# Fitting an antibody Fv to a winged helix protein, one round at a time

The target was a winged helix DNA-binding domain-containing protein, possibly a single domain of it.

Target sequence: MSDPQVPPALDKEIHHPTRLTVAAFLSGCAEAEFSAVRDYCGVSDSVLSKTVTALEKAGYVSVRKGYFGKRPRTWLSLTFTGRRALAAHLAALEQIAGAARRAGAEGAPPEA

Starting antibody Fv, VH then VL, each numbered sequentially along its own chain: VH: EVQLQQSGPELVQPGASVKISCKTSGYSLTIPMIHWVKQSHGKSLEWIGGINTVFGITSYKQSFKDKATLTVDKSSSTAYMELNSLTSEDSAVYYCATNSGDYWGQGTLVTVSA VL: DILLTQSPAILSVSPGERVSFSCRASQSVGDSLHWFQQRINGSPRLLIEYAAYLASGIPSRFSGSGSGTDFTLTINSVESEDIADYYCQQNYDFPLTFGSGTKLEIK

The predicted pose of the binder on its target:
Amino acid sequence: MSDPQVPPALDKEIHHPTRLTVAAFLSGCAEAEFSAVRDYCGVSDSVLSKTVTALEKAGYVSVRKGYFGKRPRTWLSLTFTGRRALAAHLAALEQIAGAARRAGAEGAPPEA
Amino acid sequence: EVQLQQSGPELVQPGASVKISCKTSGYSLTIPMIHWVKQSHGKSLEWIGGINTVFGITSYKQSFKDKATLTVDKSSSTAYMELNSLTSEDSAVYYCATNSGDYWGQGTLVTVSA
Amino acid sequence: DILLTQSPAILSVSPGERVSFSCRASQSVGDSLHWFQQRINGSPRLLIEYAAYLASGIPSRFSGSGSGTDFTLTINSVESEDIADYYCQQNYDFPLTFGSGTKLEIK
């Protein structure tokens, strides 16, 4: 085992199952409609709306109101700041997981 | 044209289990969320739960949490609902539907013999 | 759980009449309120999504209005094919809930 290191800080605005899933989904596209994101996350309108509000307040998600035909539609995108924050958060998670696997591979007993 | 095709009617004894299938066809690759709905004879519609078909994440109405189990098989584009410990109160038509409600299966009649 | 109360339980009208269906939510659902038609022996069919928007393939005699807690489905001129049960449903919060329904009869 190498020197103990202070674990990288996780982004508390992203470290929530729904928030992480929204950010990750949006990172794979330029923008997505609200209902597409809601369906992917498997949540209700109210849960997604609150999640988007929190991510927007954090500066990570941008909201665009528009129309498809006569129907009003809401479009979501990940901001540049949001893309960087997600990448850093995922890197921190990978570092934590990698350190745990290395400790296990060096003969630490498996968890009971 | 999206179609949700459900398995056929079931006649079962009390205490048994039944597994209803809901296969999606005529759509592009994935319907990301499938809901299950119960309709007892002559009565209103009751949401049982839903499943995210990508991650298998489920949400249940509390009264169905110990009654129903929702699963998906991504390779066959098929969602399943298993109902356990059947009683006569479980006799109903069961529907699968998309989250928007724009597509519904034809319904599966479950009859629990007295 | 958000309770949806539909009234009346039965509407009995003549062909060509204008008819309205009421749905009241126990708390605000914003515009996350949808209307379904179910004919005898049929599956539910989406009529109106998000309170006011006509679903694909639905005749223009159907319309919806409302927000928050009070919602209305209207058929401008009832036709015989409109004999069915009508349900409101909210998708604002889990558990998803339906109203008890209103039966439309043609006399």
């Amino acid at each position: 085992m190498s020197d103990p290191q202070v674990p990288p800080a996780l982004d508390k605005e992203i470290h929530h199952p729904t928030r992480l899933t929204v950010a990750a989904f949006l990172s794979g596209c330029a923008e997505a409609e609200f209902s597409a994101v809601r369906d992917y996350c498997g949540v209700s309108d109210s849960v997604l709306s609150k999640t988007v509000t929190a991510l927007e307040k954090a500066g990570y998600v941008s909201v665009r109101k528009g129309y498809f035909g006569k129907r009003p539609r809401t479009w979501l995108s990940l901001t540049f700041t949001g893309r960087r924050a997600l990448a850093a958060h995922l890197a921190a998670l990978e570092q934590i997981a990698g350190a745990a696997r290395r400790a296990g591979a060096e003969g630490a007993p498996p968890e009971a | 044209e999206v179609q949700l095709q459900q398995s056929g009617p079931e006649l079962v004894q009390p205490g048994a289990s039944v597994k209803i299938s809901c296969k999606t066809s005529g759509y592009s690759l994935t319907i990301p969320m499938i809901h299950w709905v119960k309709q007892s004879h002559g009565k209103s519609l009751e949401w049982i739960g839903g499943i995210n078909t990508v991650f298998g994440i489920t949400s249940y109405k509390q009264s169905f949490k110990d009654k129903a189990t929702l699963t998906v098989d991504k390779s066959s584009s098929t969602a399943y609902m298993e109902l356990n410990s059947l009683t006569s109160e479980d006799s109903a038509v069961y529907y699968c539907a998309t989250n928007s409600g724009d597509y519904w299966g034809q319904g599966t009649l479950v009859t629990v013999s007295a | 759980d958000i309770l949806l109360t539909q009234s009346p339980a039965i509407l009995s009208v003549s062909p060509g009449e204008r008819v309205s269906f009421s749905c009241r939510a126990s708390q605000s659902v914003g515009d996350s309120l949808h209307w379904f038609q179910q004919r005898i022996n049929g599956s539910p069919r989406l009529l109106i999504e998000y309170a006011a928007y006509l679903a694909s393939g639905i005749p223009s005699r159907f319309s919806g209005s409302g927000s928050g807690t009070d919602f209305t489905l209207t058929i401008n001129s009832v036709e015989s094919e409109d004999i069915a049960d009508y349900y409101c449903q909210q998708n604002y919060d889990f558990p998803l809930t339906f109203g008890s329904g209103t039966k439309l009869e043609i006399k």

Every structure here was computed, and every change in binding was judged by how a structure prediction model rated the interface, not by a laboratory measurement.

1. Round one made the substitution L96Y in CDR-L3 of VL. The variant was predicted to bind far more weakly, so the starting design remained the running best. L96 itself had no steady contact with the target, and with Y96 the model no longer settled on a trustworthy placement of the antibody. The contacts don't explain so large a loss. One possibility is that the bulkier, more polar side chain disturbed the loop around it.

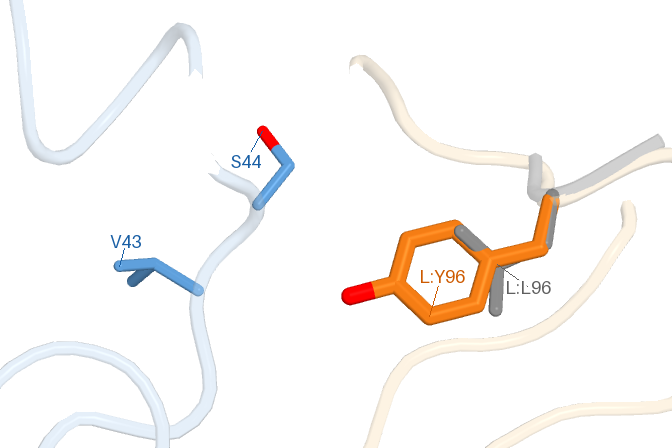
VL L96Y with the target's V43 and S44; the old side chain is gray, the new one orange and the target's residues blue. The close-ups each come from a single predicted structure, whose polar contacts are dashed; the text goes by what most predictions agree on, which may be fewer bonds.

2. Round two stayed in CDR-L3 of VL with N91G. This time the modelled interface improved, and the variant became the running best. N91 had met the target's D45 through a hydrogen bond between the two backbones, and G91 kept that same bond. Losing the side chain therefore cost no listed contact, though the contacts don't show where the gain came from.

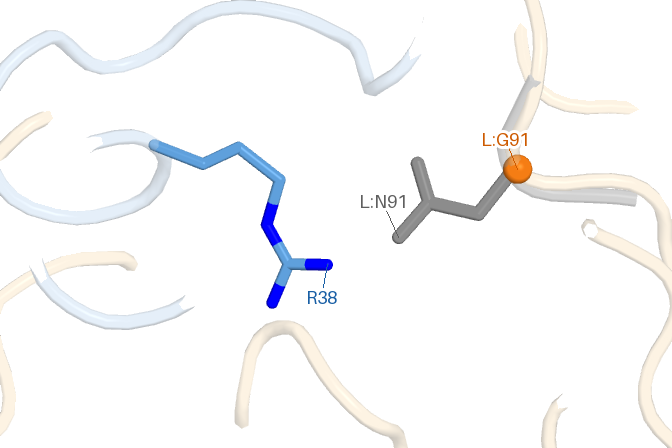
VL N91G, shown with the target's R38.

3. Round three moved to CDR-H2 of VH for F55L. Predicted affinity was about level, and the substitution was not carried forward. F55 had packed on the target's T21 and Y40, while L55 packed on Y40 alone. Both side chains are hydrophobic, which probably explains why the smaller one could stand in without much change.

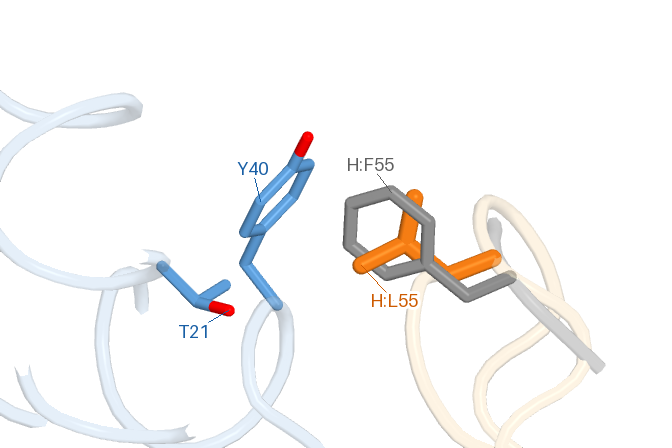
VH F55L beside the target's T21 and Y40.

4. Round four, also in CDR-H2 of VH, was N52D. It was predicted to destabilize the complex severely, and the running best stood. The side chain of N52 had hydrogen-bonded to the backbone of the target's D39 and Y40. With D52, no dependable binding pose emerged. The two side chains are close in size but not in charge, so a likely reason is that a new negative charge sat poorly near the target's own acidic D39.

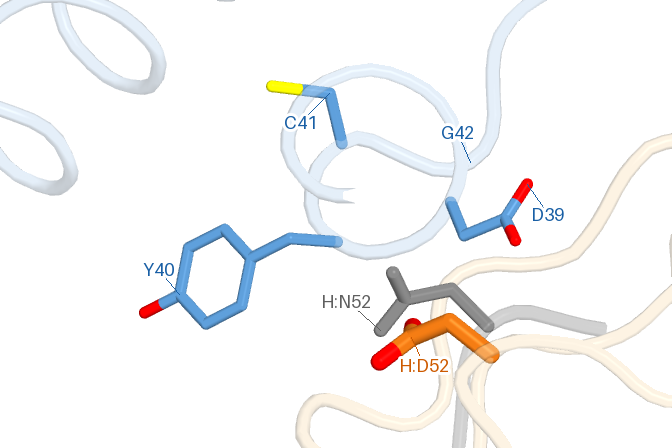
VH N52D laid onto the earlier design's pose, with the target's D39, Y40, C41 and G42.

5. Round five turned to CDR-L2 of VL and the substitution Y50F. The variant ranked far lower, and the running best was unchanged. Y50 had hydrogen-bonded to the target's R38 and D45 and had also packed on D45. F50 keeps the aromatic ring but lacks the hydroxyl, and the model could not place the variant with confidence. The loss of polarity beside two charged residues is the probable cause.

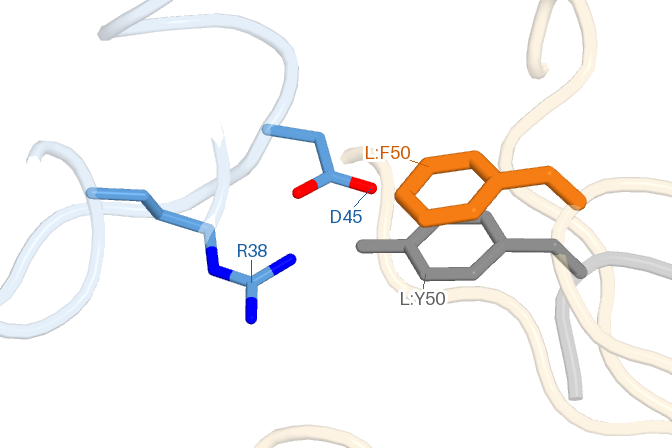
VL Y50F near the target's R38 and D45.

6. Round six returned to the same VL position with Y50L. The modelled interface deteriorated, plainly though less drastically than with F50, and the substitution was dropped. L50 made no steady contact with the target, so the links to R38 and D45 were gone. Again, a nonpolar side chain seems a poor match for a charged pair.

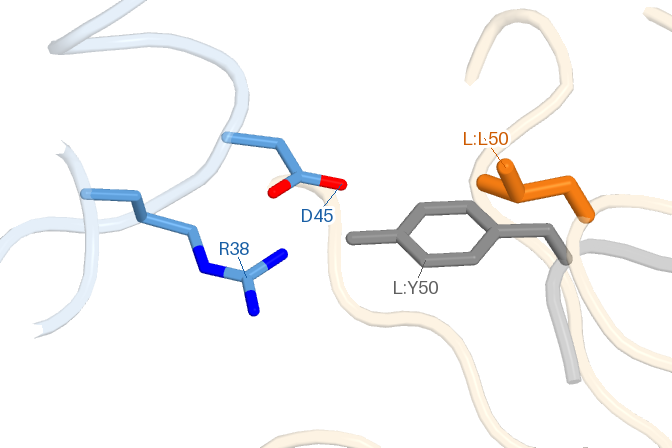
VL Y50L near the target's R38 and D45.

7. Round seven combined two VL substitutions, S32I in CDR-L1 and Y92F in CDR-L3. Together they were predicted to weaken binding, and neither was kept. I32 still packed on the target's D45 but lost the hydrogen bond S32 had made to it. F92 kept its packing and backbone hydrogen bonds with S46 but lost the backbone one to S44. Nearby, Y50 let go of D45, while Y53 picked up packing on the target's K70. Less polarity around acidic D45 may have hurt, but the pair was never separated, so neither substitution can be blamed alone.

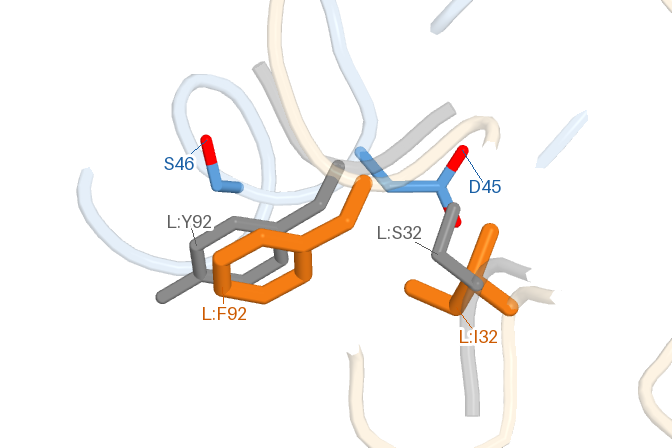
VL S32I and Y92F with the target's D45 and S46.

8. Round eight was D93N in CDR-L3 of VL. Predicted affinity was far lower, and the running best held its place. D93 had hydrogen-bonded to the target's S46, and N93 left the model without a reliable pose. Since the two side chains are nearly the same size, the missing negative charge is the likeliest difference, although the contact with S46 alone doesn't show why it would matter so much.

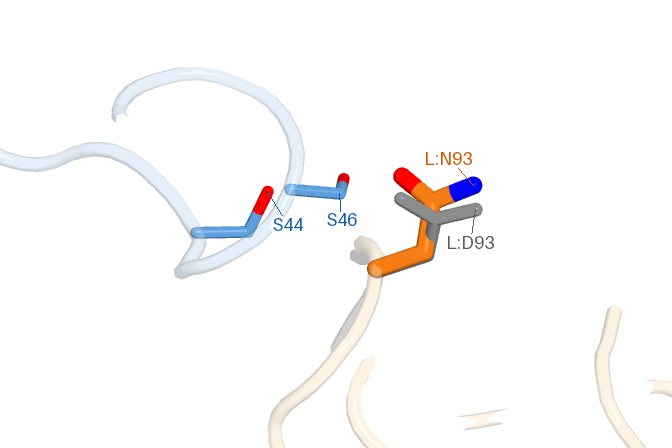
VL D93N laid onto the earlier design's pose, with the target's S44 and S46.

9. Round nine went to CDR-H1 of VH for P32K. The variant ranked about level with the running best and was not carried forward. P32 had packed on the target's D39, whereas K32 only grazed it. The attraction between a positive lysine and a negative aspartate may have made up for the lost packing, but that is a guess.

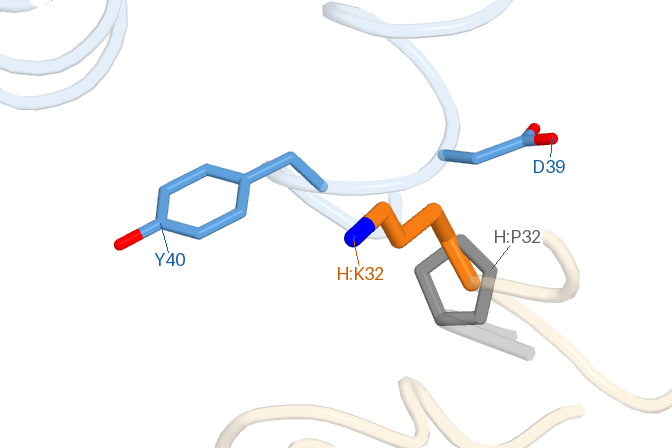
VH P32K with the target's D39 and Y40.

10. Round ten was F94N in CDR-L3 of VL. It was predicted to bind far more weakly, and the running best stayed put. F94 had packed on the target's V43 and S44. N94 is smaller and polar, and no convincing pose came back. The simplest inference is that this spot, with a valine in it, had relied on a large hydrophobic side chain.

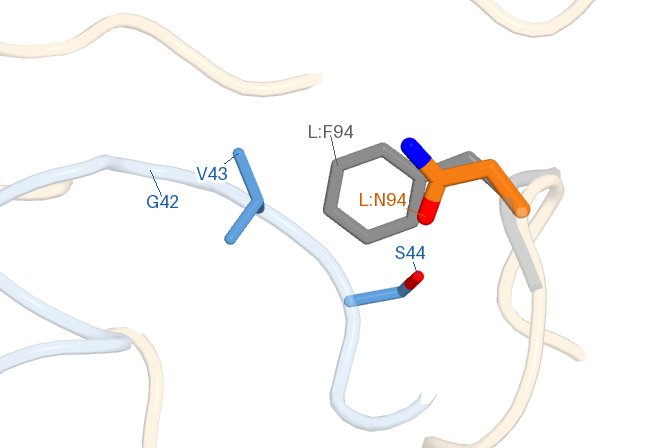
VL F94N with the target's G42, V43 and S44.

11. Round eleven paired two VH substitutions, I57K in CDR-H2 and N99G in CDR-H3. The pair was predicted to stabilize the complex, and both were carried forward in a new running best. I57 had no steady contact, while the side chain of K57 hydrogen-bonded to the backbone of the target's C41 and G42. N99 had packed on and hydrogen-bonded to D39, and G99 merely brushed R38 and D39. The new lysine bonds may have outweighed what was lost at 99, but no variant tested the two apart.

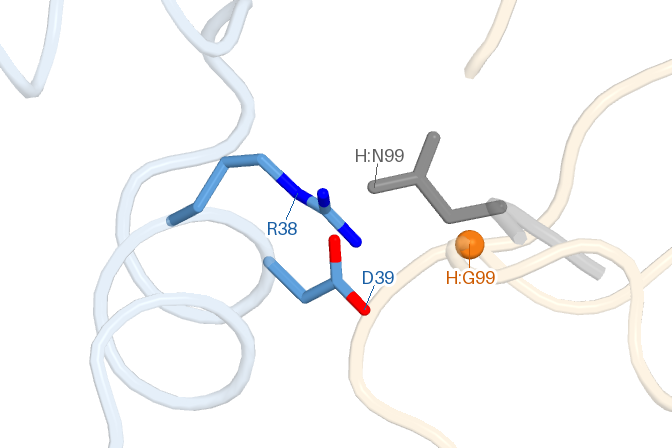
VH N99G with the target's R38 and D39.

12. Round twelve came back to VL position 50 with Y50H. Predicted binding was essentially unchanged, and Y50 was retained. H50 gave up the hydrogen bonds to the target's R38 and D45, touching D45 only lightly, while neighboring E49 gained packing on R71. Histidine is polar, unlike the phenylalanine and leucine tried here before, which may be why it was tolerated.

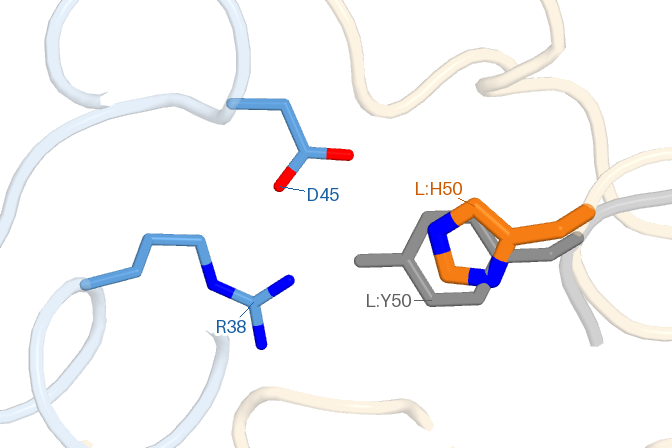
VL Y50H near the target's R38 and D45.

13. Round thirteen revisited VH position 32, this time with P32Y. The variant ranked higher and became the running best. Where P32 had packed on D39 alone, Y32 packed on the target's F25, A36, D39 and Y40. S100 of VH also gained a hydrogen bond to R38. In exchange, F55 lost its packing on T21, and K57 lost its bond to G42 but kept the one to C41. A large aromatic side chain probably suited this patch because it could cover more of it, including two aromatic residues.

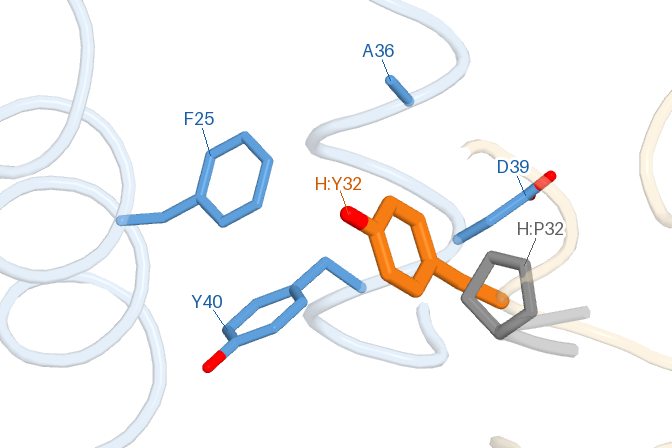
VH P32Y with the target's F25, A36, D39 and Y40.

14. Round fourteen was Y53N in CDR-L2 of VL. The modelled interface neither improved nor deteriorated noticeably, and Y53 was kept. Both Y53 and N53 packed on the target's P72. With that contact preserved, the flat result is unsurprising, and the larger aromatic ring seems to have added little here.

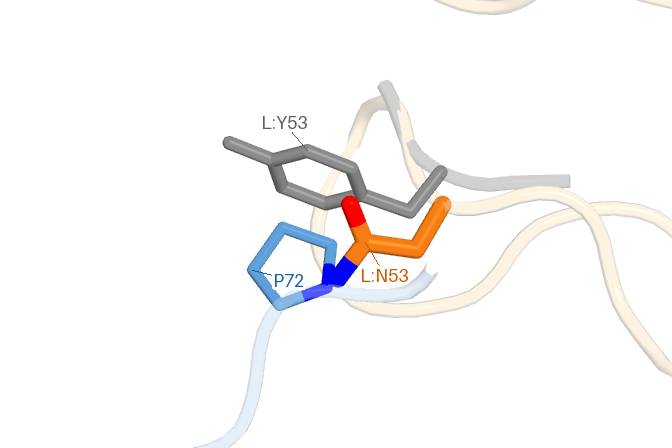
VL Y53N with the target's P72.

15. Round fifteen joined N52Q in CDR-H2 of VH with D93E in CDR-L3 of VL. Predicted affinity was about the same, so neither substitution was adopted. The side chain of Q52 kept a hydrogen bond to the backbone of Y40 and packed on that residue, but lost the bond to D39. E93 only skimmed S44 and S46. Elsewhere in VH, F55 lost its packing on Y40 and G99 its backbone bond to R38. Both substitutions preserved charge, which may be why the pair was tolerated, though opposing effects could also have cancelled.

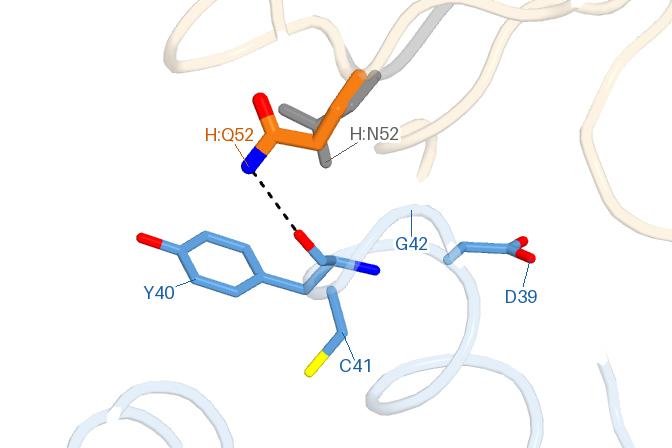
VH N52Q with the target's D39, Y40, C41 and G42.

The best design overall was therefore the one from round thirteen, carrying VL N91G and VH I57K, N99G and P32Y. It was predicted to bind far more tightly than the starting design.

Final design, VH then VL: VH: EVQLQQSGPELVQPGASVKISCKTSGYSLTIYMIHWVKQSHGKSLEWIGGINTVFGKTSYKQSFKDKATLTVDKSSSTAYMELNSLTSEDSAVYYCATGSGDYWGQGTLVTVSA VL: DILLTQSPAILSVSPGERVSFSCRASQSVGDSLHWFQQRINGSPRLLIEYAAYLASGIPSRFSGSGSGTDFTLTINSVESEDIADYYCQQGYDFPLTFGSGTKLEIK

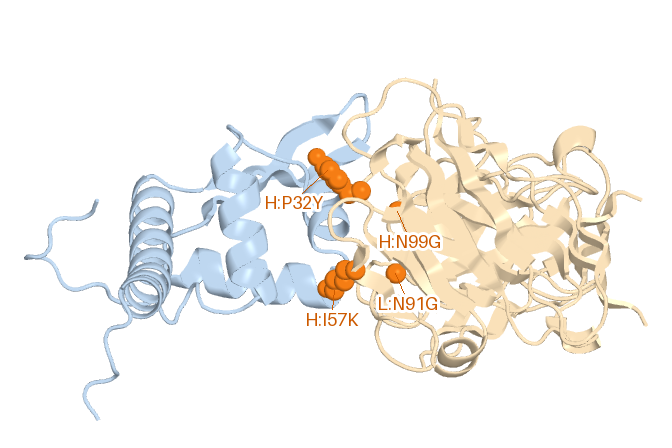
The whole final complex, with the target in pale blue, the binder in pale orange and the side chains that differ from the start as orange spheres.

So what did this target want from a binder? On the VH side, the predictions favored a large aromatic at 32, over F25, A36, D39 and Y40, and a neutral side chain at 52 that can hydrogen-bond to the target's backbone. A hydrophobic residue at 55 served, whether phenylalanine or leucine. Lysine at 57 looked promising, but it was only tested alongside glycine at 99.

On the VL side, position 50 called for a polar side chain near R38 and D45, with tyrosine or histidine accepted. Position 94 favored phenylalanine against V43 and S44, and position 93 favored a negative charge near S46, with glutamate tested only in a pair. Glycine suited 91, where the backbone does the bonding, and 53 was forgiving.

The changes to avoid, on these predictions, are an acid at VH 52, nonpolar side chains at VL 50, asparagine at VL 93 or 94, and tyrosine at VL 96. Serine at VL 32 and tyrosine at VL 92 are best left together until each has been tested alone.